Scientist: The site on this DUF2787 domain-containing protein from Moritella mixes greasy and aromatic side chains with acidic ones. How does a minibinder cover the oily parts without stranding polar groups away from water?

The target is: MKLNFDSDSLLVPVTQDLMNLLAKVAQEQEIPTGTNTIVFNFRDSTYSNKKGGYHPVEISITCNGGLWQFDYITSFSYQGYPYPELAKEIDFDMSNGTGLVYPLPMRALHEVMDFYPTWEMNFIDYQDSGAFDEVKLSTF

The 84-residue starting binder is: SRYEAEIFELEKDDDGEIDYLRFAIIYVDDDGDEEEYHFRLYYDDDEDKYYLEELDPDTGEVLESISDPKQIMKILLKDLQGYP

Structure prediction before any mutation:
């Protein structure tokens, strides 16, 4: 299945490299006919609060009028004391127009979007080097 | 090489927002040698903003104080993706 993205709806500067990465992942898996939303989950199976590792990433896209749009791009880390749990650490939420950089409170997307290009470059490098050994899709 | 974080103190206000946080960012090079950078982040109610202070790990003295949110986020982002 090919993913045709709506480049006119982008609220953060998503690159063609990221779009191609997601399209490749979607082609490698069977996507049910009539799927309207795809949630990509990238995980380092060895990541733990004690040993560290690559932080998990979740990316959600939704099809509107035959074109895919980004809902959010989120990474997670173990957070809290004394019993850390996975929670959002970086969030570029295009659906709500908000952004998060833990531990700072949630704010308007434009206040965090300057960091998106660096985040994206690192994520693509990590995926290309095999850092995320588990890639799962949830379809709706 | 990688960055890790360790939290030493965490206080939240009544709304659950972070009021005070003392932590370290730990850089581990490819040989396994570690370098620690100590910080505290606190919210100033009067100015309605956060300050991030780098601390001397031995003396606790403030080495640098940063209140620009973009600079604060840049430091925080070094840990947030895990391995750089």
């Amino acid at each position: 299945m090919k993913l045709n993205f709506d480049s006119d709806s982008l609220l953060v500067p998503v690159t063609q490299d990221l779009m191609n990465l997601l399209a490749k992942v979607a082609q490698e898996q069977e996507i049910p006919t009539g799927t309207n939303t795809i949630v990509f989950n990238f995980r380092d199976s060895t990541y733990s609060n004690k040993k560290g590792g690559y932080h998990p990433v979740e990316i959600s896209i939704t099809c509107n009028g035959g074109l895919w749009q980004f809902d959010y791009i989120t990474s997670f880390s173990y957070q809290g004391y004394p019993y850390p749990e996975l929670a959002k650490e970086i969030d570029f939420d295009m659906s709500n127009g908000t952004g998060l950089v833990y531990p700072l409170p949630m704010r308007a997307l434009h206040e965090v979007m300057d960091f998106y290009p660096t985040w994206e470059m690192n994520f693509i490098d990590y995926q290309d080097s095999g850092a995320f050994d588990e890639v799962k899709l949830s379809t709706f | 090489s990688r960055y890790e974080a360790e939290i030493f103190e965490l206080e939240k206000d009544d709304d659950g927002e972070i009021d005070y946080l003392r932590f370290a960012i730990i850089y581990v090079d490819d040989d396994g040698d570690e370098e620690e950078y100590h910080f505290r982040l606190y919210y100033d109610d009067d100015e309605d903003k956060y300050y991030l202070e780098e601390l001397d790990p031995d003396t606790g003295e403030v080495l640098e104080s940063i209140s620009d949110p973009k600079q604060i986020m840049k430091i925080l982002l070094k840990d947030l993706q895990g391995y750089p």

Colleague: We can follow that swap by swap, comparing each design with the best so far, the reference. All structures and binding effects here are computed, and would need confirming by experiment.

Scientist: What does M73F/Y83R do to the binder?

Colleague: The predicted effect is negative. Helical M73 originally nestles among the target's V101, L104, V112 and F115, while loop residue Y83 hydrogen-bonds through the backbone to the target's Y126. A rigid ring may fit worse than flexible methionine, but the new pose is uncertain and neither swap is isolated.

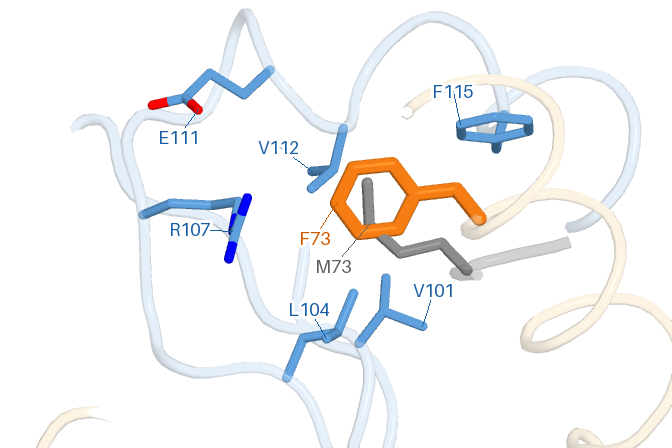
M73F near the target's V101, L104, V112 and F115, with the old side chain gray, the new one orange and target residues blue. The close-ups each come from a single predicted structure, whose polar contacts are dashed; some don't hold up in repeat predictions, and the text doesn't count them.

Scientist: And E17Y/K70R?

Colleague: It underperforms in silico. Loop residue E17 only grazes the target's P105, whereas helical K70 forms a salt bridge with the target's D114. Arginine keeps the charge, yet no reliable pose emerges, leaving the cause open.

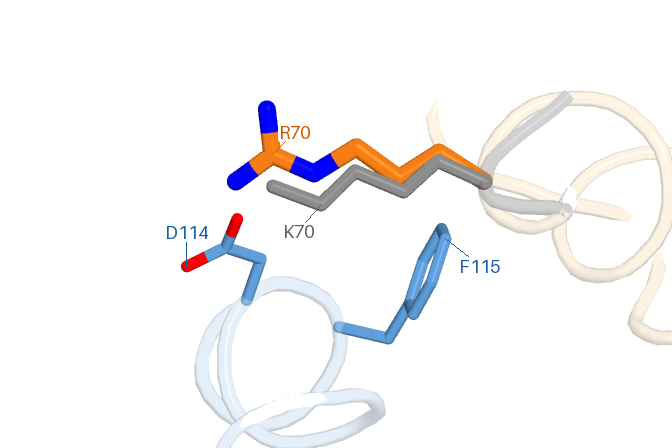
K70R laid onto the earlier pose, beside the target's D114 and F115.

Scientist: How about E17K/L80I?

Colleague: That pair comes out behind in the prediction. Helical L80 rests against the target's E89 and I90. Isoleucine's branching suits helices less well, but the charge reversal at binder position 17 could also matter, and the placement is unresolved.

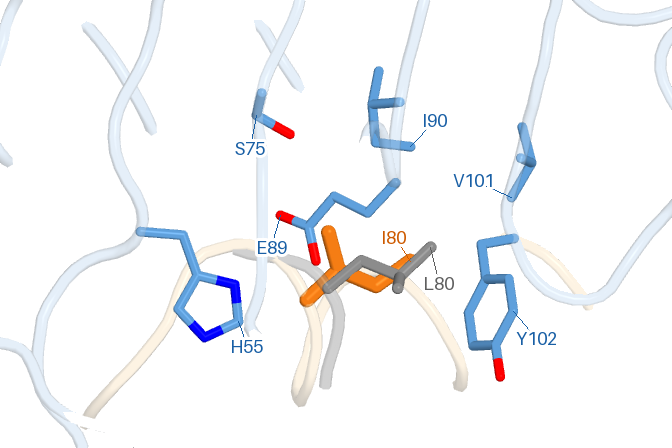
L80I with the target's H55, E89 and I90.

Scientist: What about Q81L, in the helix?

Colleague: It is predicted to be strongly advantageous and becomes the reference. Glutamine hydrogen-bonds to the target's N122 and W119 backbone. With leucine the pose shifts, and it lies against the target's E89 and I90. The binder's L80 loses its backbone bond to the target's H55, but Y83 gains hydrogen bonds to the target's S75 and E89. Burying a nonpolar side chain and reseating the tyrosine plausibly outweigh the lost bonds.

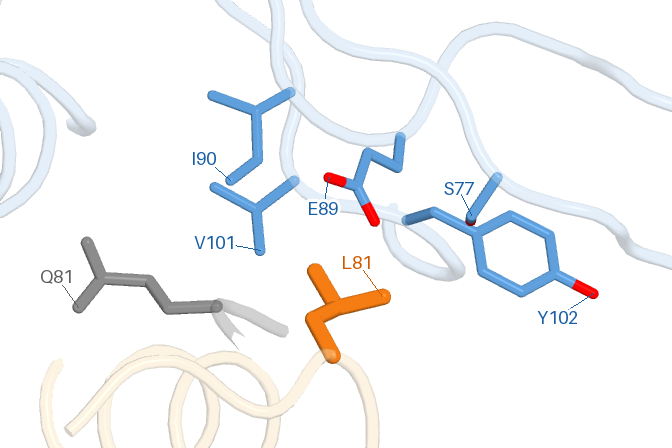
Q81L near the target's E89 and I90, with the old binder laid onto the new pose.

Scientist: Building on that, P69W/I72W?

Colleague: The design underperforms in silico. Both sit in the helix, where P69 brushes the target's R107 and I72 touches its L104. In a different pose, W69 finds no lasting partner, while W72 meets the target's E89, V101 and P103 and bonds to its Y102 backbone. The added bulk may displace a better arrangement.

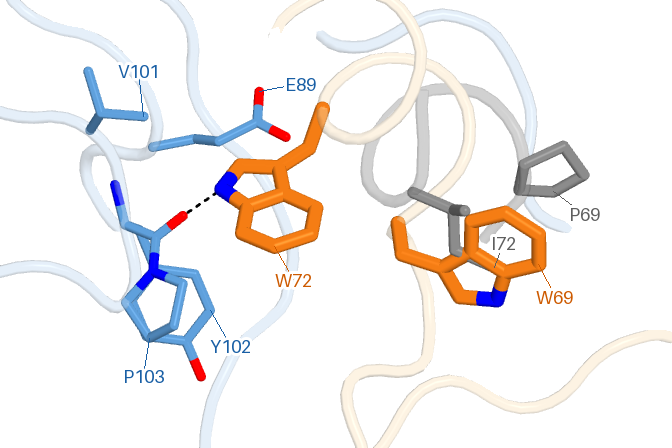
P69W/I72W with the target's E89, V101, Y102 and P103, the old binder laid onto the new pose.

Scientist: What happens with Y83Q?

Colleague: It is predicted to be severely damaging. Tyrosine combines bonds to the target's S75 and E89 with packing against its I90 and W119. Glutamine, in a shifted pose, just touches the target's T118. Being polar is apparently not enough here.

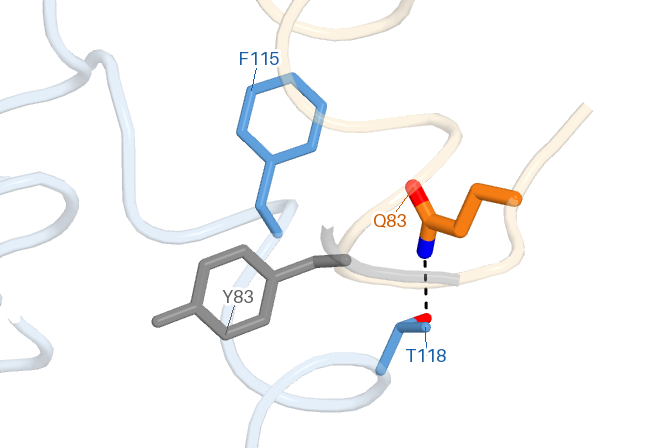
Y83Q near the target's F115 and T118, with the old binder laid onto the new pose.

Scientist: And R22E/L77Y?

Colleague: This outperforms in silico, so both swaps join Q81L in the reference. Binder position 22, on a strand, has no stable target contact either way. In the helix, Y77 keeps leucine's contacts with the target's I90 and F115, gives up V101, and hydrogen-bonds to the W119 backbone. A greasy ring with a polar tip seems suited to that spot, though R22E may share the credit.

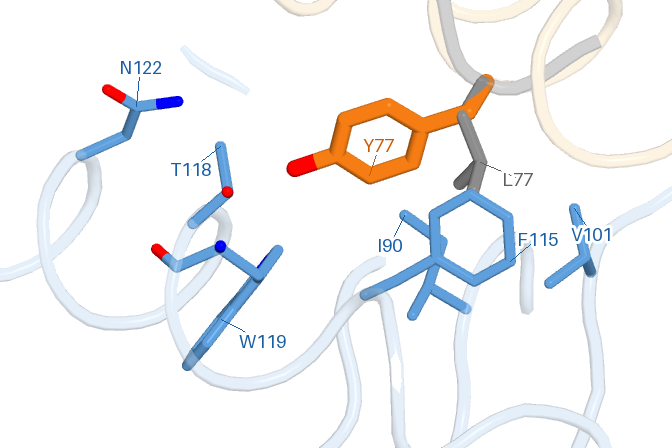
L77Y among the target's I90, V101, F115 and W119.

Scientist: How does S65T/K70Q fare?

Colleague: It comes out far behind in the prediction, without a dependable pose. Strand residue S65 has no regular target partner, while K70Q removes the charge facing the target's D114. That is the likelier culprit, although this pair cannot establish it.

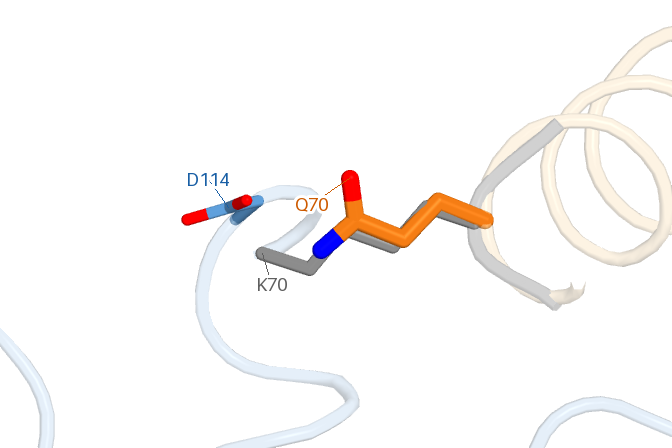
K70Q laid onto the earlier pose, beside the target's D114.

Scientist: What about E9M/Y50I, on the binder's strands?

Colleague: The predicted effect is strongly negative. E9 skims the target's Y81, and methionine loses even that. Y50 covers the target's L104 and P105, but isoleucine reaches only L104. Aromatic rings stack well against proline, so that loss may contribute.

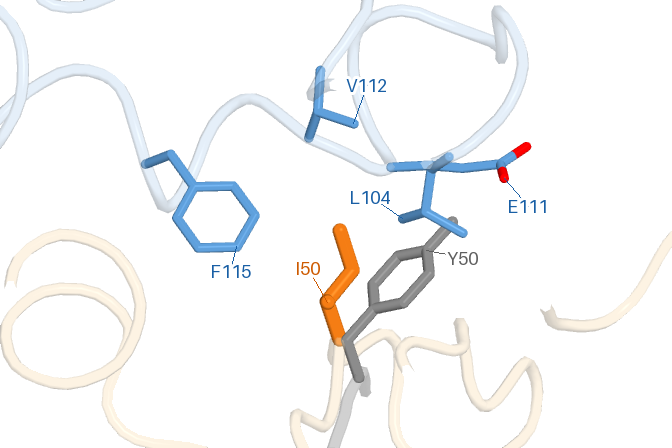
Y50I near the target's L104, E111, V112 and F115, with the old binder laid onto the new pose.

Scientist: And P69Q/K74I, in the helix?

Colleague: It underperforms in silico. Q69 grazes the target's R107 as proline does, and I74 meets its F115 as lysine does. Elsewhere some contacts form, while the binder's E4, L10 and L41 lose the target's G52, G80 and P103, respectively. The local contacts don't explain the result.

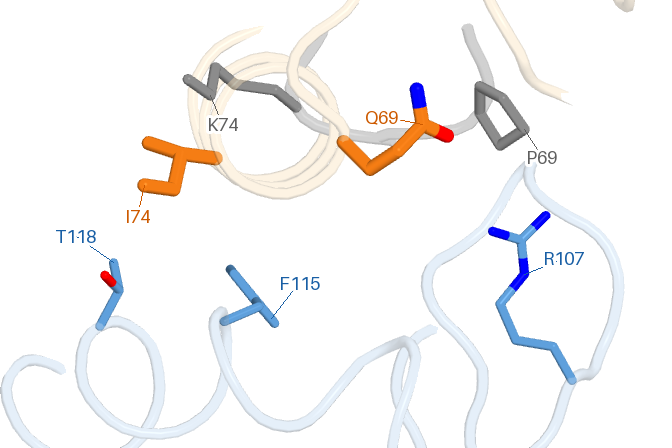
P69Q/K74I with the target's R107, F115 and T118.

Scientist: What comes of K70Q/L76A?

Colleague: The pair is predicted to be very damaging. The pose shifts, with Q70 touching the target's H55 instead of pairing with D114. Helical L76 lies on the target's P103 and L104, where alanine makes no persistent contact. Losing either the charge or the hydrophobic cover could be responsible.

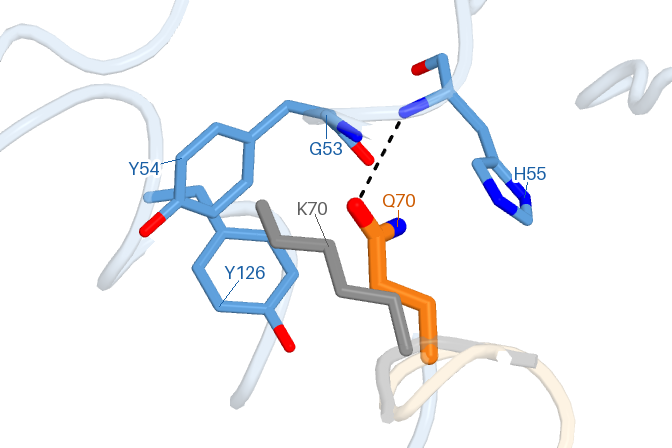
K70Q near the target's G53, Y54, H55 and Y126, with the old binder laid onto the new pose.

Scientist: And K12R, on the first strand?

Colleague: It falls far behind in the prediction. K12 has no consistent target contact, and arginine preserves its charge, yet the binder can no longer be placed with confidence. The contacts offer no explanation.

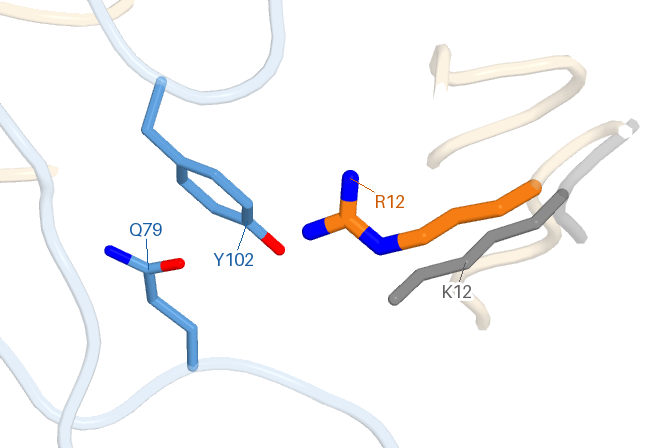
K12R laid onto the earlier pose, near the target's Q79 and Y102.

Scientist: What does K70Q do alone?

Colleague: Its predicted effect is strongly negative. Glutamine still touches the target's D114 and bonds to the backbone at E111 and F115, but the salt bridge is gone. Neutral hydrogen bonds seem a poor substitute, and this swap could suffice to explain the earlier pairs containing it.

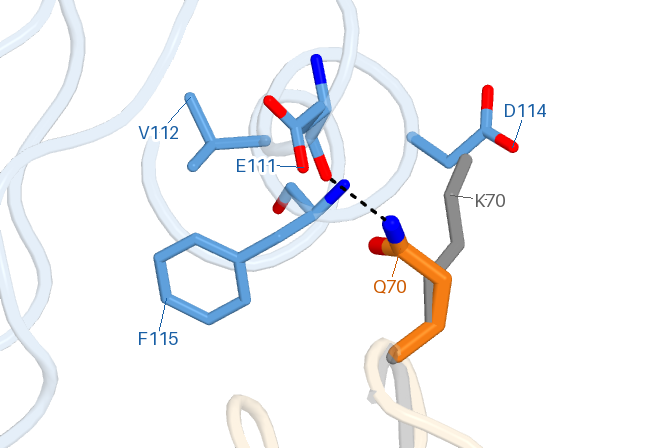
K70Q with the target's E111, D114 and F115, the old binder laid onto the new pose.

Scientist: How about Y83H?

Colleague: It underperforms in silico. Histidine keeps a hydrogen bond to the target's E89 but loses the S75 bond and the packing against I90 and W119. The smaller ring seems to do only part of tyrosine's job.

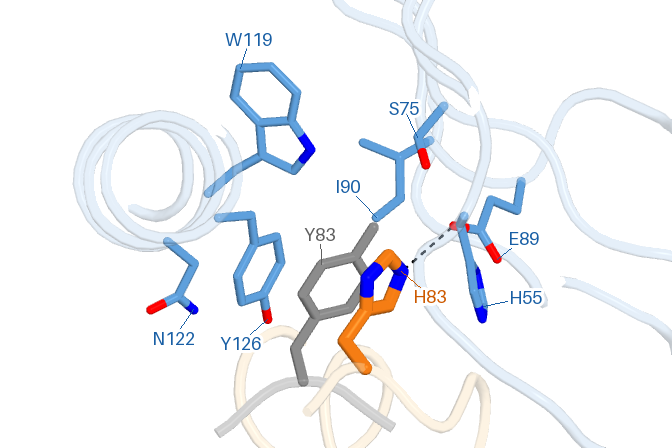
Y83H among the target's S75, E89, I90 and W119.

Scientist: And K74I by itself?

Colleague: It is predicted to be damaging. Lysine lies against the target's F115, while isoleucine only brushes F115 and T118, and the binder's I72 loses the target's L104. Since isoleucine retains the F115 contact alongside P69Q and still trails, that contact alone cannot explain the cost.

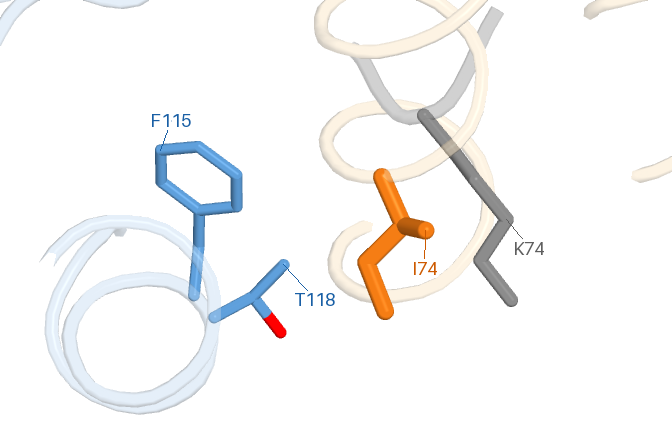
K74I beside the target's F115 and T118.

Scientist: What about K70Q/Y83Q together?

Colleague: The design comes out behind in the prediction, though less steeply than K70Q alone. Q70 again trades the salt bridge for bonds to the target's backbone. In a shifted pose, Q83 leaves the target's S75 and E89 for Y54, H55 and Y126, bonding to the H55 backbone. That alternative seat may partly compensate.

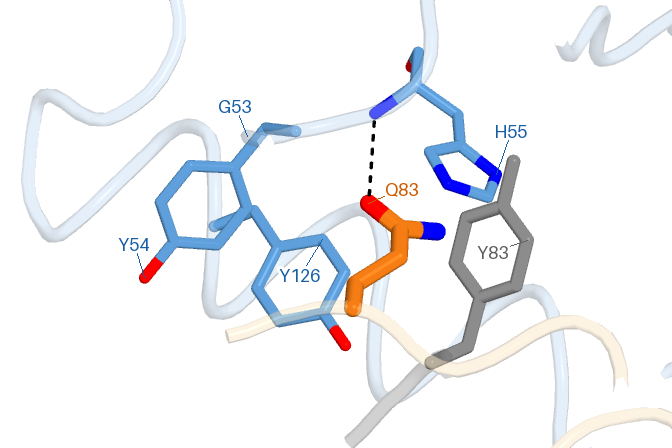
Y83Q near the target's Y54, H55 and Y126, with the old binder laid onto the new pose.

Scientist: Which design is best overall?

Colleague: The one carrying R22E/L77Y/Q81L, which far outperforms the start in silico and has a confidently modelled interface.

Its sequence is: SRYEAEIFELEKDDDGEIDYLEFAIIYVDDDGDEEEYHFRLYYDDDEDKYYLEELDPDTGEVLESISDPKQIMKILYKDLLGYP

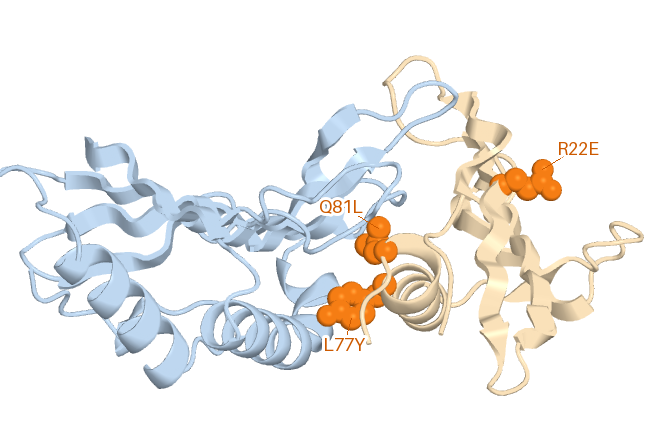
The final complex, target pale blue and binder pale orange, with side chains that differ from the start as orange spheres.

Scientist: So what does this target want from a binder?

Colleague: The predictions favor hydrophobic cover over the target's V101 to P105 stretch, supplied by the binder's I18, L21, L41, Y50, I72, M73, L76 and L80, though none of these is tested by a lone swap. The clearest preferences are binder leucine at 81 against the target's E89 and I90, tyrosine at 83 bonding to the target's S75 and E89, and lysine at 70 opposite the target's D114. Binder tyrosine at 77, reaching the target's W119 backbone, is favored in company with E22.

The predictions argue against neutralizing the binder's K70, shrinking Y83, or introducing K74I or K12R. Paired swaps also suggest caution about adding bulk at binder positions 72 and 73 or trimming 50 and 76.